A tyrosine sits on a helix near the C-terminal end of the target, with two tryptophans close by and a run of acidic side chains around it. The target is a TfoX N-terminal domain-containing protein from Actinomycetes, and the binder is a nanobody of 122 residues.

Target sequence: MAYDEVLADRITERLAPRGVTAKKMFAGLTFLWQDNAMANLYDEGLMVRVGPDRMTDALARPGAKPVIMRGTPQNGWVLLDEEILDDDVLDYWLEWAFDVTCDLPPKKPRTKGTKTK

Starting nanobody: QWQLVESGGGLVQAGGSLRLSCTASGFTGGVPFIGWYRQTAGNEREWVAFIIGSRKILYADSVKGRFTISRDNAKNTVYLQMNSLKPEDTAVYYCAAFTPGSSGGSPVYDYWGQGTPVTVSS

The two are predicted to dock like this:
């Protein structure tokens, strides 16, 4: 299903200056920092990465819901309805997701035959 | 820099009413979340009512229809009007605000008041 293109533009304006890119993936739009997904925009709302260590804290925030895919909870992610995402709320959740995603290791292994430091 | 000060807690009989106030000072910008949590002994804090963004309001199911949150921007104050109080509403009520970070360190800041006890007697 299509995603809200106005919301997509609002997210892009906030994140592109930081080097975040966007890809159309499956039925949504995925925002990536150095090939790690930080957020996914679907017709159901905005999914943001909060990290597995902070799930309880994130779900205790007003308006945050678990991401359930085919009956399976997606650890480290929360779903936000579009109706709560005015500019201040959007900034709040995107800052969380960017911070968590910046601390992730690179998505792909380093080149073959070289040990990483 | 940011300070939240609650007032208005106390002892009240079941069926009664109480109004909590939370005055914010030192704020210089938008406040994406401001509202109320409560905590009973031995349990985690749970959110009760929040103003989200500029005008959206969420209530926990347990208080819908009984509690009303409002804001007076001239006084920089958020109110929680609690009506039809029940003994299970007994808790320490905390004002809370959550904002994006604007300086080095954490990108998200949590601000909490000291808490105001509310006791509802049967």
């Amino acid at each position: 299903m299509a995603y809200d293109e106005v919301l997509a533009d609002r997210i892009t304006e906030r994140l592109a200056p930081r080097g975040v890119t966007a890809k159309k993936m499956f039925a949504g739009l995925t925002f990536l920092w150095q090939d790690n997904a930080m957020a996914n925009l679907y017709d159901e709302g905005l999914m943001v990465r909060v990290g597995p260590d902070r799930m309880t804290d994130a779900l205790a925030r007003p308006g945050a819901k678990p991401v359930i895919m085919r009956g399976t909870p997606q650890n480290g992610w929360v779903l936000l309805d579009e109706e709560i995402l005015d500019d201040d709320v959007l900034d709040y959740w995107l800052e969380w997701a960017f911070d968590v995603t910046c601390d992730l290791p690179p998505k792909k292994p380093r080149t073959k035959g070289t040990k990483t430091k | 820099q940011w300070q939240l000060v609650e007032s208005g807690g106390g002892l009240v009989q079941a069926g009664g009413s109480l109004r909590l106030s939370c005055t914010a000072s030192g704020f210089t910008g938008g406040v994406p979340f401001i509202g109320w949590y409560r905590q009973t002994a031995g349990n985690e804090r749970e959110w009760v009512a929040f103003i989200i963004g500029s005008r959206k309001i969420l209530y926990a199911d347990s208080v819908k229809g009984r509690f009303t949150i409002s804001r007076d921007n001239a006084k920089n104050t958020v109110y929680l009007q609690m009506n039809s109080l029940k003994p299970e509403d007994t808790a320490v009520y905390y004002c809370a605000a959550f904002t994006p970070g604007s300086s080095g360190g954490s990108p998200v800041y949590d601000y909490w008041g000291q808490g105001t006890p509310v006791t509802v007697s049967s």

Every structure and every change in binding described here is computed rather than measured. Residues are numbered sequentially along each chain, without an antibody numbering scheme. Each design makes a few swaps in the best binder so far, called the parent sequence, and is compared with it.

The first design combines G30P in the binder's first antigen-binding loop, CDR1, with L58G in CDR2. The starting nanobody has no reliable placement on the target, so neither Gly30 nor Leu58 has contacts we can trust. The predicted result is a loss of binding relative to the parent sequence. The variant is also unplaced, so we cannot tell whether stiffening one loop or removing a side chain from the other is responsible.

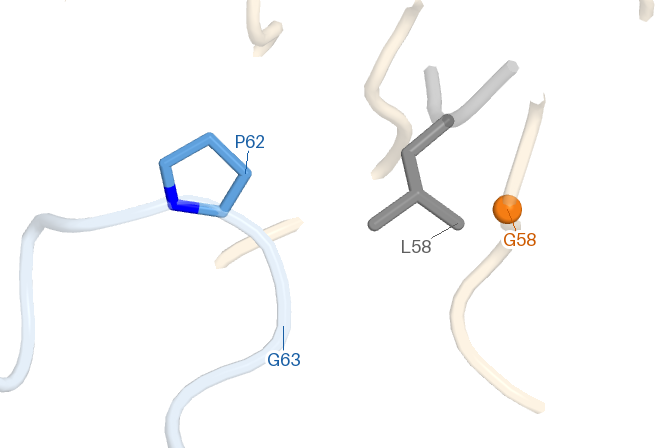
The L58G swap beside target Pro62 and Gly63, with the old side chain in gray, the new one in orange and target residues in blue. These views use one predicted model apiece and draw its polar contacts as dashes; the text follows the consensus of the predictions, so the two can differ.

Next, F50Y adds a hydroxyl to a CDR2 ring and D110L replaces a CDR3 acid with a hydrocarbon, both at positions without established partners. Computed against the parent sequence, the outcome is negative for binding. No dependable pose emerges to explain why.

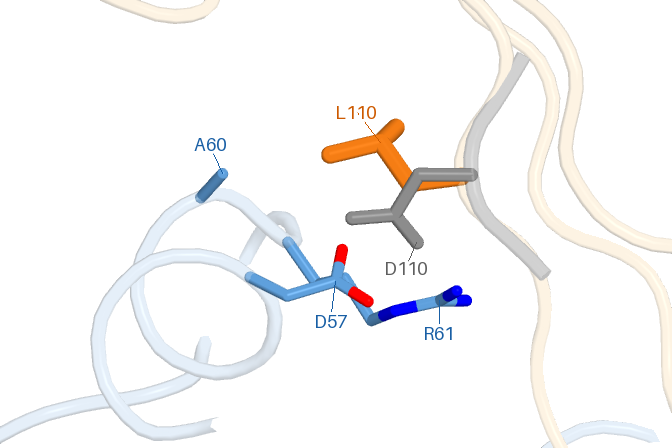
D110L near target Asp57, Ala60 and Arg61, with the old binder laid onto the new pose.

P32L, K56Y and V108W put a bulky hydrophobic or aromatic residue in each of the three loops, replacing residues whose contacts are unknown. They yield a binder predicted to grip the target less firmly than the parent sequence. Its position stays uncertain, a reminder that extra greasy surface does not by itself make an interface.

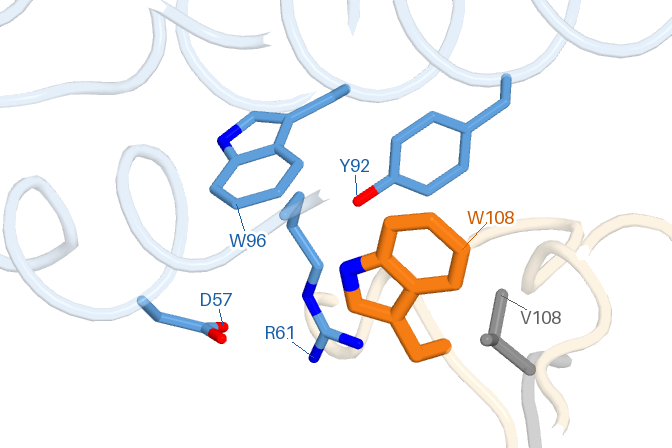
V108W with target Asp57, Arg61, Tyr92 and Trp96, the old binder superimposed on the new pose.

G30S gives the binder's Gly30 a small polar side chain, while P107R replaces a CDR3 proline with a positive charge. Neither old residue has an assignable partner. Taken as a whole, the variant is expected to bind about as tightly as the parent sequence. It finds no settled pose, and the swaps are not kept.

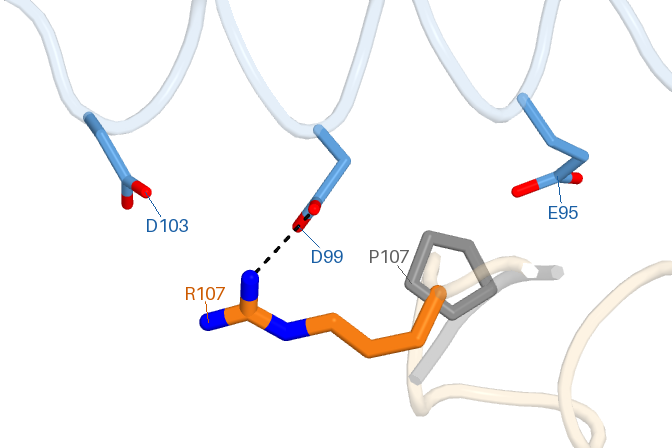
P107R with target Glu95, Asp99 and Asp103.

The following design pairs V31R in CDR1 with F50M in CDR2, again with no trustworthy contacts to start from. With these in place, the binder underperforms the parent sequence in the prediction. Both designs that replace Phe50 have fared worse, which hints that its ring is useful, but each carries a second swap and neither gives a pose to interpret.

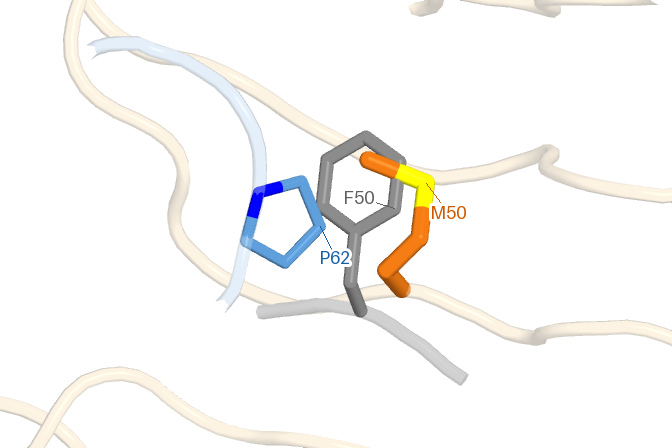
F50M beside target Pro62.

I52V shortens a CDR2 side chain by one carbon, and P107R is tried again alongside it. What Ile52 and Pro107 touch is unresolved. When binding is modelled, the result is rough parity with the parent sequence, which is retained. Arg107 has now appeared twice without anchoring the binder, so adding a positive charge there seems insufficient, even against an acidic target.

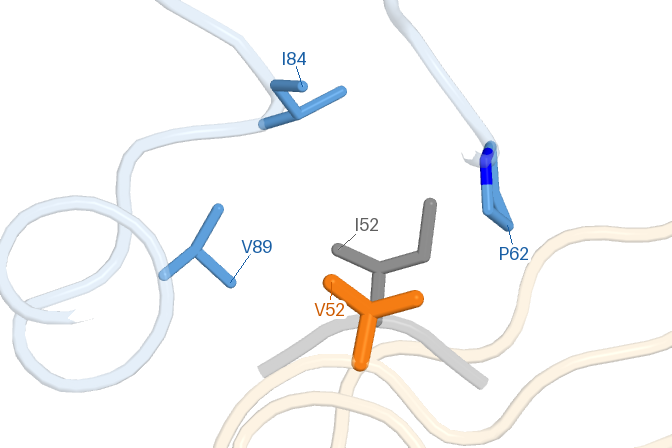
I52V among target Pro62, Ile84 and Val89.

P32L removes a rigid proline from CDR1, and D110N turns the CDR3 acid into a neutral amide. Neither starting residue can yet be located against the target. The computed comparison with the parent sequence is negative for binding, and the structure is too uncertain to supply a reason.

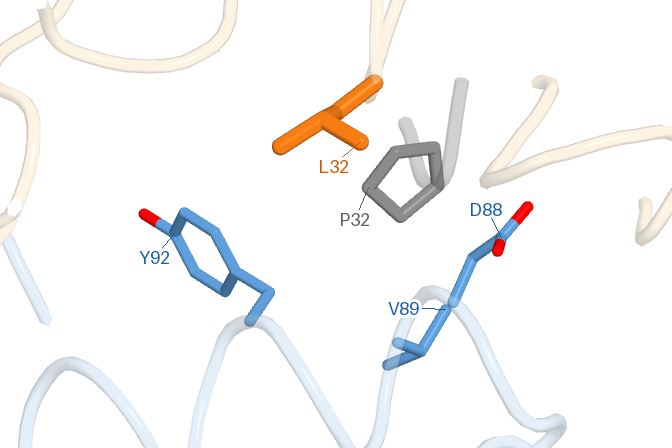
P32L with target Asp88, Val89 and Tyr92.

L58P constrains the CDR2 backbone and V108I slightly enlarges a CDR3 side chain, at two positions with undefined contacts. The resulting binder is predicted to hold the target less firmly than the parent sequence. It too lacks a reliable pose, leaving the loss unexplained and the starting nanobody in place as parent.

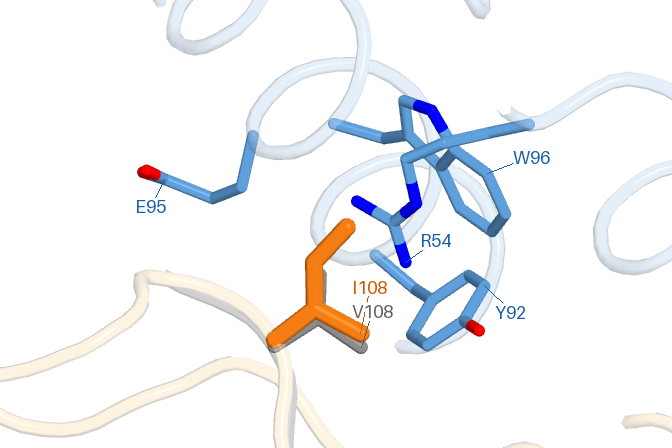
V108I with target Arg54, Tyr92, Glu95 and Trp96.

G30R puts a long, positive side chain in CDR1, and P100L replaces a CDR3 proline with leucine. Neither Gly30 nor Pro100 has a known partner. Taken together, the swaps give a variant expected to bind far more tightly than the parent sequence, and it becomes the new parent.

There is now a well-defined complex to read. The binder's Arg30 lies against target Asp88 and Asp91 and forms salt bridges with both, while its Leu100 rests on target Asp91, Tyr92 and Glu95. Residues three or four apart share a face of a helix, which is how one arginine can reach two aspartates. Leucine probably adds a nonpolar cover for the tyrosine ring, and losing proline may let the loop adjust. The swaps arrive together, so neither can claim the gain alone.

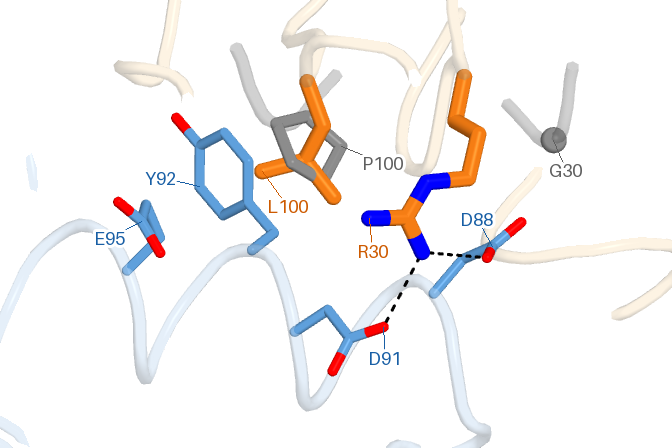
P100L and G30R with target Asp88, Asp91, Tyr92 and Glu95.

F50Y and G53R both alter CDR2. In the parent sequence, Phe50 lies against target Pro62, and Gly53 only grazes target Asp86 and Val89. With these swaps in place, the modelled binder falls far short of its parent and loses its defined pose. Arginine near an acidic patch looks attractive on paper, but there may be no room for it where a glycine approaches the target. The added hydroxyl could also be unwelcome beside the proline.

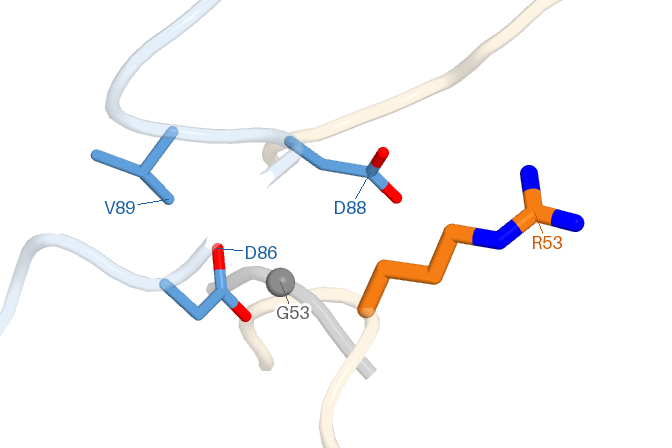
G53R near target Asp86, Asp88 and Val89.

L100P restores the original proline, accompanied by D110N. The binder's Leu100 covers target Asp91, Tyr92 and Glu95. Its Asp110 forms salt bridges with target Arg54 and Arg61 and a hydrogen bond with Tyr92, although it also sits near the like-charged Asp57. The predicted result is a large loss of binding relative to the parent sequence. The pose becomes unreliable even with Arg30 present, suggesting that the arginine cannot hold the complex once both the leucine packing and the aspartate charge are gone.

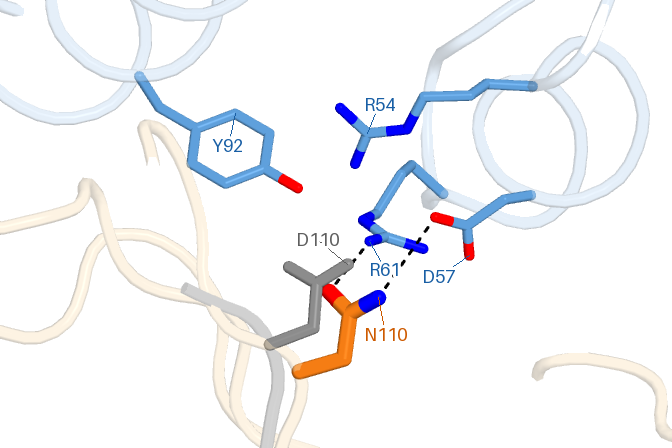
D110N with target Arg54, Asp57, Arg61 and Tyr92.

S54K and K56H shift a positive charge along CDR2. Ser54 makes a backbone hydrogen bond to target Asp86, while Lys56 leans on target Glu83 and Ile84 and pairs with the glutamate's charge. Computed against the parent sequence, the outcome is about flat, and the parent stays. Lys54 keeps the hydrogen bond, as one would expect of a backbone interaction. His56 touches only Ile84, and the binder also loses the packing of Tyr37 on target Ala60 and of Leu100 on target Glu95. The salt bridge to Glu83 seems dispensable, unless Lys54 compensates for it.

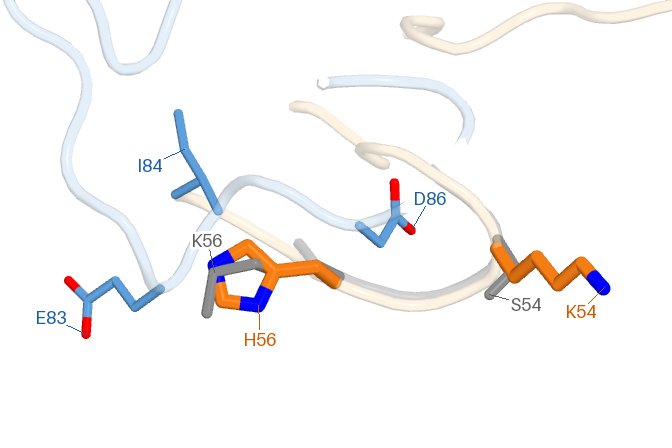
K56H and S54K with target Glu83, Ile84 and Asp86.

S54K is now paired with V108L in CDR3. Ser54 has its backbone bond to target Asp86, and Val108 touches target Tyr92 and Glu95. The pair yields a binder predicted to grip more firmly than the parent sequence, and both swaps are carried forward. Leu108 keeps the valine's partners and also reaches target Trp96, although the binder's Leu100 loses touch with Glu95. Lys54 makes the same backbone bond as before. The longer reach of leucine toward an aromatic surface is therefore the likelier cause, though it is not tested alone.

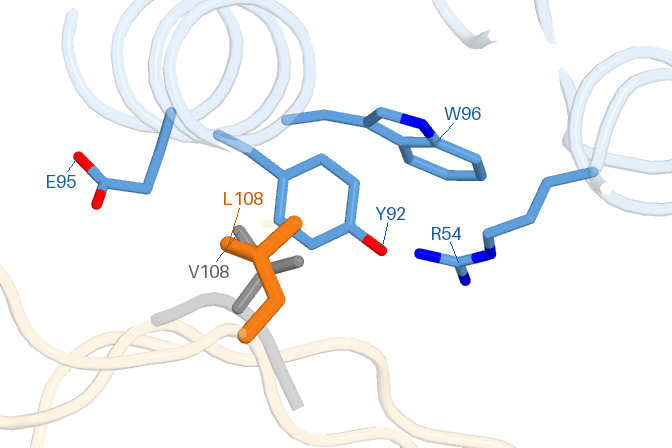
V108L with target Arg54, Tyr92, Glu95 and Trp96.

F98W enlarges a CDR3 ring that sits against target Arg61 and Tyr92. D110K reverses the charge of the binder residue that pairs with that arginine, hydrogen-bonds to that tyrosine and lies near target Asp57. As a whole, this variant is expected to bind far less tightly than the parent sequence, and it can no longer be placed reliably. Any attraction between lysine and Asp57 may be outweighed by repulsion from Arg61, and tryptophan may crowd the same spot.

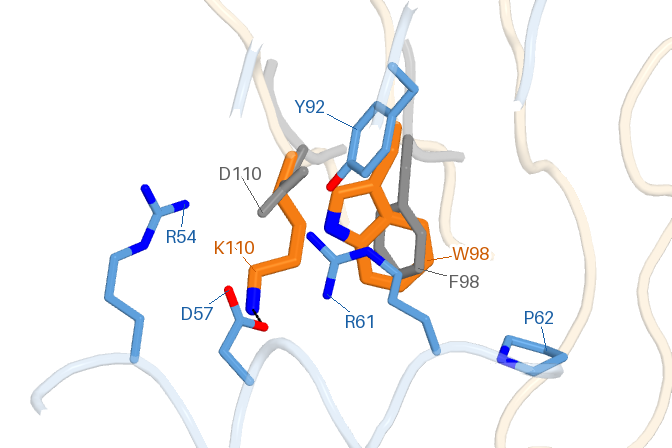
D110K and F98W with target Arg54, Asp57, Arg61, Pro62 and Tyr92.

The next design combines K54S, L100P and L108G. In the parent sequence, Lys54 bonds through its backbone to target Asp86, Leu100 contacts target Asp91 and Tyr92, and Leu108 spans target Tyr92, Glu95 and Trp96. Modelled binding shows a large loss relative to the parent.

A pose survives, so we can see what is missing. Ser54 only brushes Asp86, Pro100 retains just Tyr92, and Gly108 has no steady partner. The binder's Arg30, though unchanged, loses its packing and salt bridge with target Asp91. A reasonable inference is that the two leucines seat the binder along the helix, helping a neighbouring loop make its contacts too.

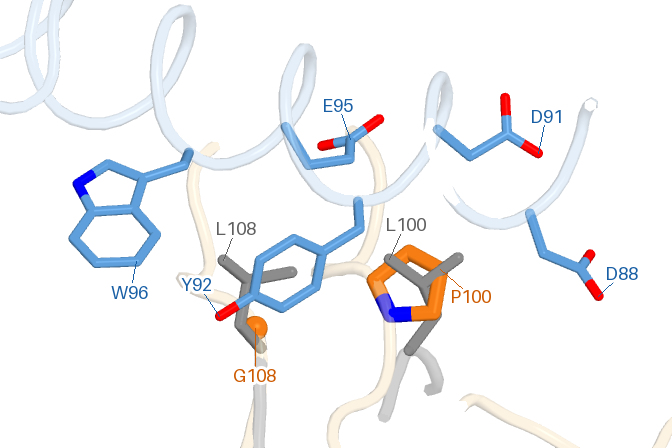
L100P and L108G with target Asp88, Asp91, Tyr92, Glu95 and Trp96.

R30T, I52V and K54S each shorten a binder side chain. Arg30 bridges target Asp88 and Asp91, Ile52 touches target Pro62 and Val89, and Lys54 has its backbone bond to target Asp86. The swaps yield a binder predicted to hold on less firmly than the parent sequence. Thr30 manages only a hydrogen bond to Asp88, Val52 loses Pro62, and the binder's Asp110 loses its bond to target Tyr92. An extra hydrogen bond from Ser54 to Asp86 and added packing by the binder's Lys56 and Leu100 do not make up the difference. The missing salt bridges are a plausible main cause.

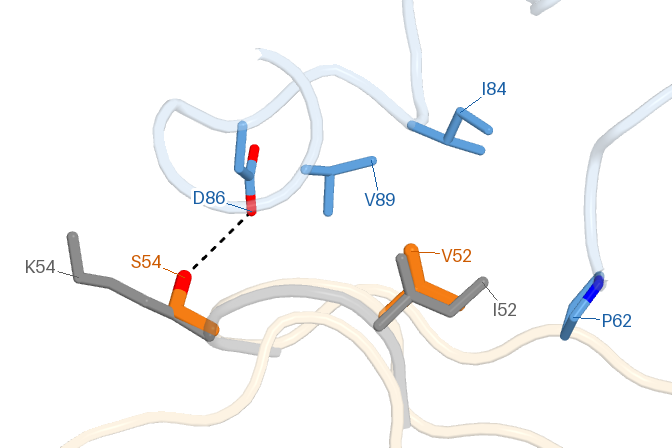
I52V and K54S with target Pro62, Ile84, Asp86 and Val89.

R55S in CDR2 comes with S106G and Y109R in CDR3. Arg55 and Tyr109 have no consistent contact with the target, and Ser106 just skims target Glu95. Computed against the parent sequence, the outcome is positive for binding, and all three swaps are kept.

The new residues touch no more than the old ones did, so direct contacts do not explain the gain. Elsewhere, the binder's Ile52 trades target Pro62 for Ile84, its Lys56 settles against target Glu83 and Ile84 while losing its salt bridge, and its Asp110 loses the hydrogen bond to target Tyr92. The swaps may act indirectly, through loop shape or the distribution of charge.

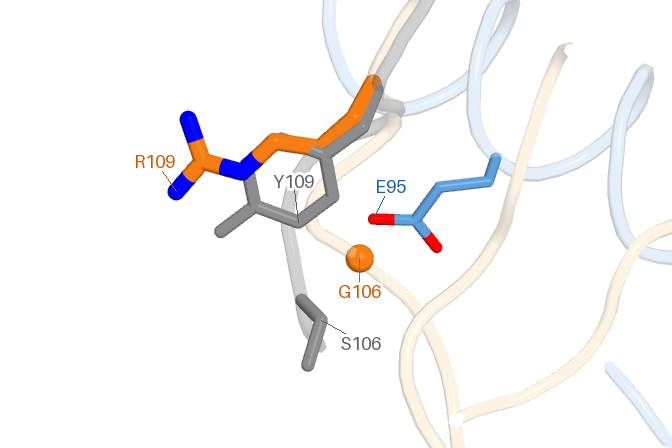
S106G and Y109R with target Glu95.

F33S in CDR1 is combined with L108V. Phe33 nestles against target Pro62, Tyr92 and Trp93, and Leu108 against target Tyr92, Glu95 and Trp96. With these swaps in place, the binder is predicted to underperform the parent sequence by a wide margin. Ser33 makes no lasting contact, Val108 falls short of Trp96, and the binder's Ile52 loses target Ile84. Both swaps withdraw nonpolar surface from the same aromatic cluster, which probably accounts for the size of the loss.

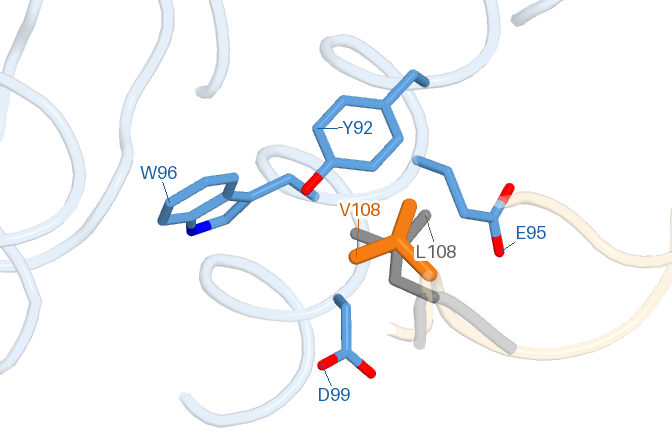
L108V with target Tyr92, Glu95, Trp96 and Asp99.

R30S is paired with G105P in CDR3. Arg30 forms salt bridges with target Asp88 and Asp91, while Gly105 makes only glancing contact with target Glu95. Taken as a whole, the variant is expected to bind less tightly than the parent sequence and is set aside. Ser30 offers just a hydrogen bond to Asp88, and Pro105 only grazes target Arg18 and Glu95. CDR2 also gives up packing on target Glu83 and Ile84, while earlier contacts with target Pro62 and Tyr92 return. As with threonine, a short neutral side chain at position 30 seems a poor substitute for arginine, although the proline may contribute.

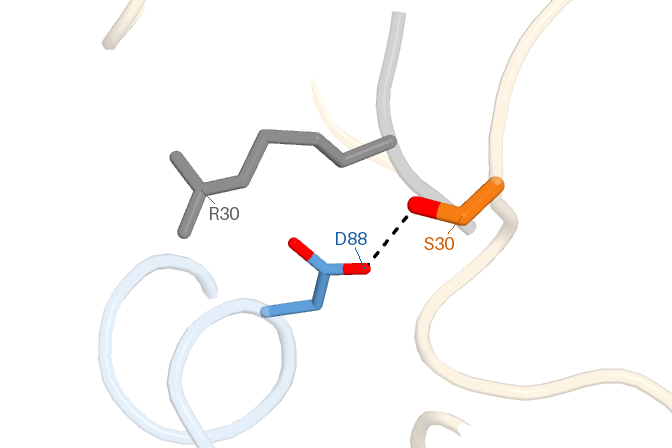
R30S beside target Asp88, with the old binder overlaid on the new pose.

The best design overall is thus the one that introduces R55S, S106G and Y109R, having inherited G30R, P100L, S54K and V108L. It is predicted to bind far better than the starting nanobody, and its interface is modelled with confidence.

Final sequence: QWQLVESGGGLVQAGGSLRLSCTASGFTGRVPFIGWYRQTAGNEREWVAFIIGKSKILYADSVKGRFTISRDNAKNTVYLQMNSLKPEDTAVYYCAAFTLGSSGGGPLRDYWGQGTPVTVSS

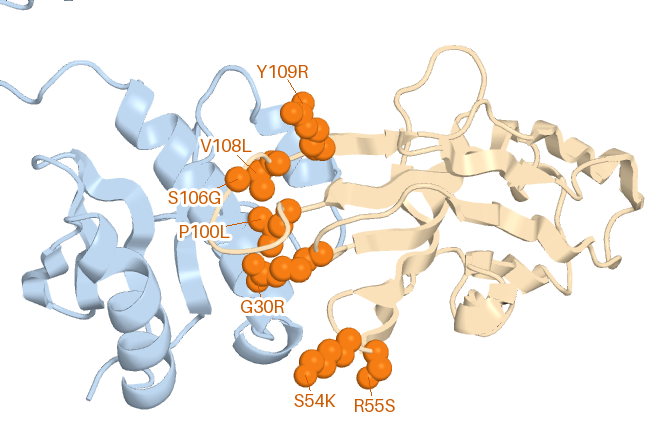
The whole final complex, with the target in pale blue, the binder in pale orange and the side chains that differ from the start as orange spheres.

The predictions favor a binder that surrounds target Tyr92 with nonpolar side chains. Pro32, Phe33, Phe98, Leu100 and Leu108 of the binder all touch it, with Phe33 extending to target Trp93 and Leu108 long enough to reach target Trp96. Beside this core, the binder's Phe33, Trp47, Phe50 and Leu58 gather around target Pro62, its Ile52 covers target Ile84 and Val89, and its Tyr37 hydrogen-bonds to the backbone of target Ala60.

They also favor matching charges around that core: a long, positive side chain at binder position 30 for target Asp88 and Asp91, and an acid at position 110 for target Arg54 and Arg61. Binder positions 54 and 56 appear more forgiving. Because the swaps always come in groups, advice about any one position is an inference. With that caution, the predictions argue against shrinking binder residues 30, 33 or 108, restoring proline at 100, neutralizing or reversing Asp110, replacing Phe50, or adding bulk at 53 or 98.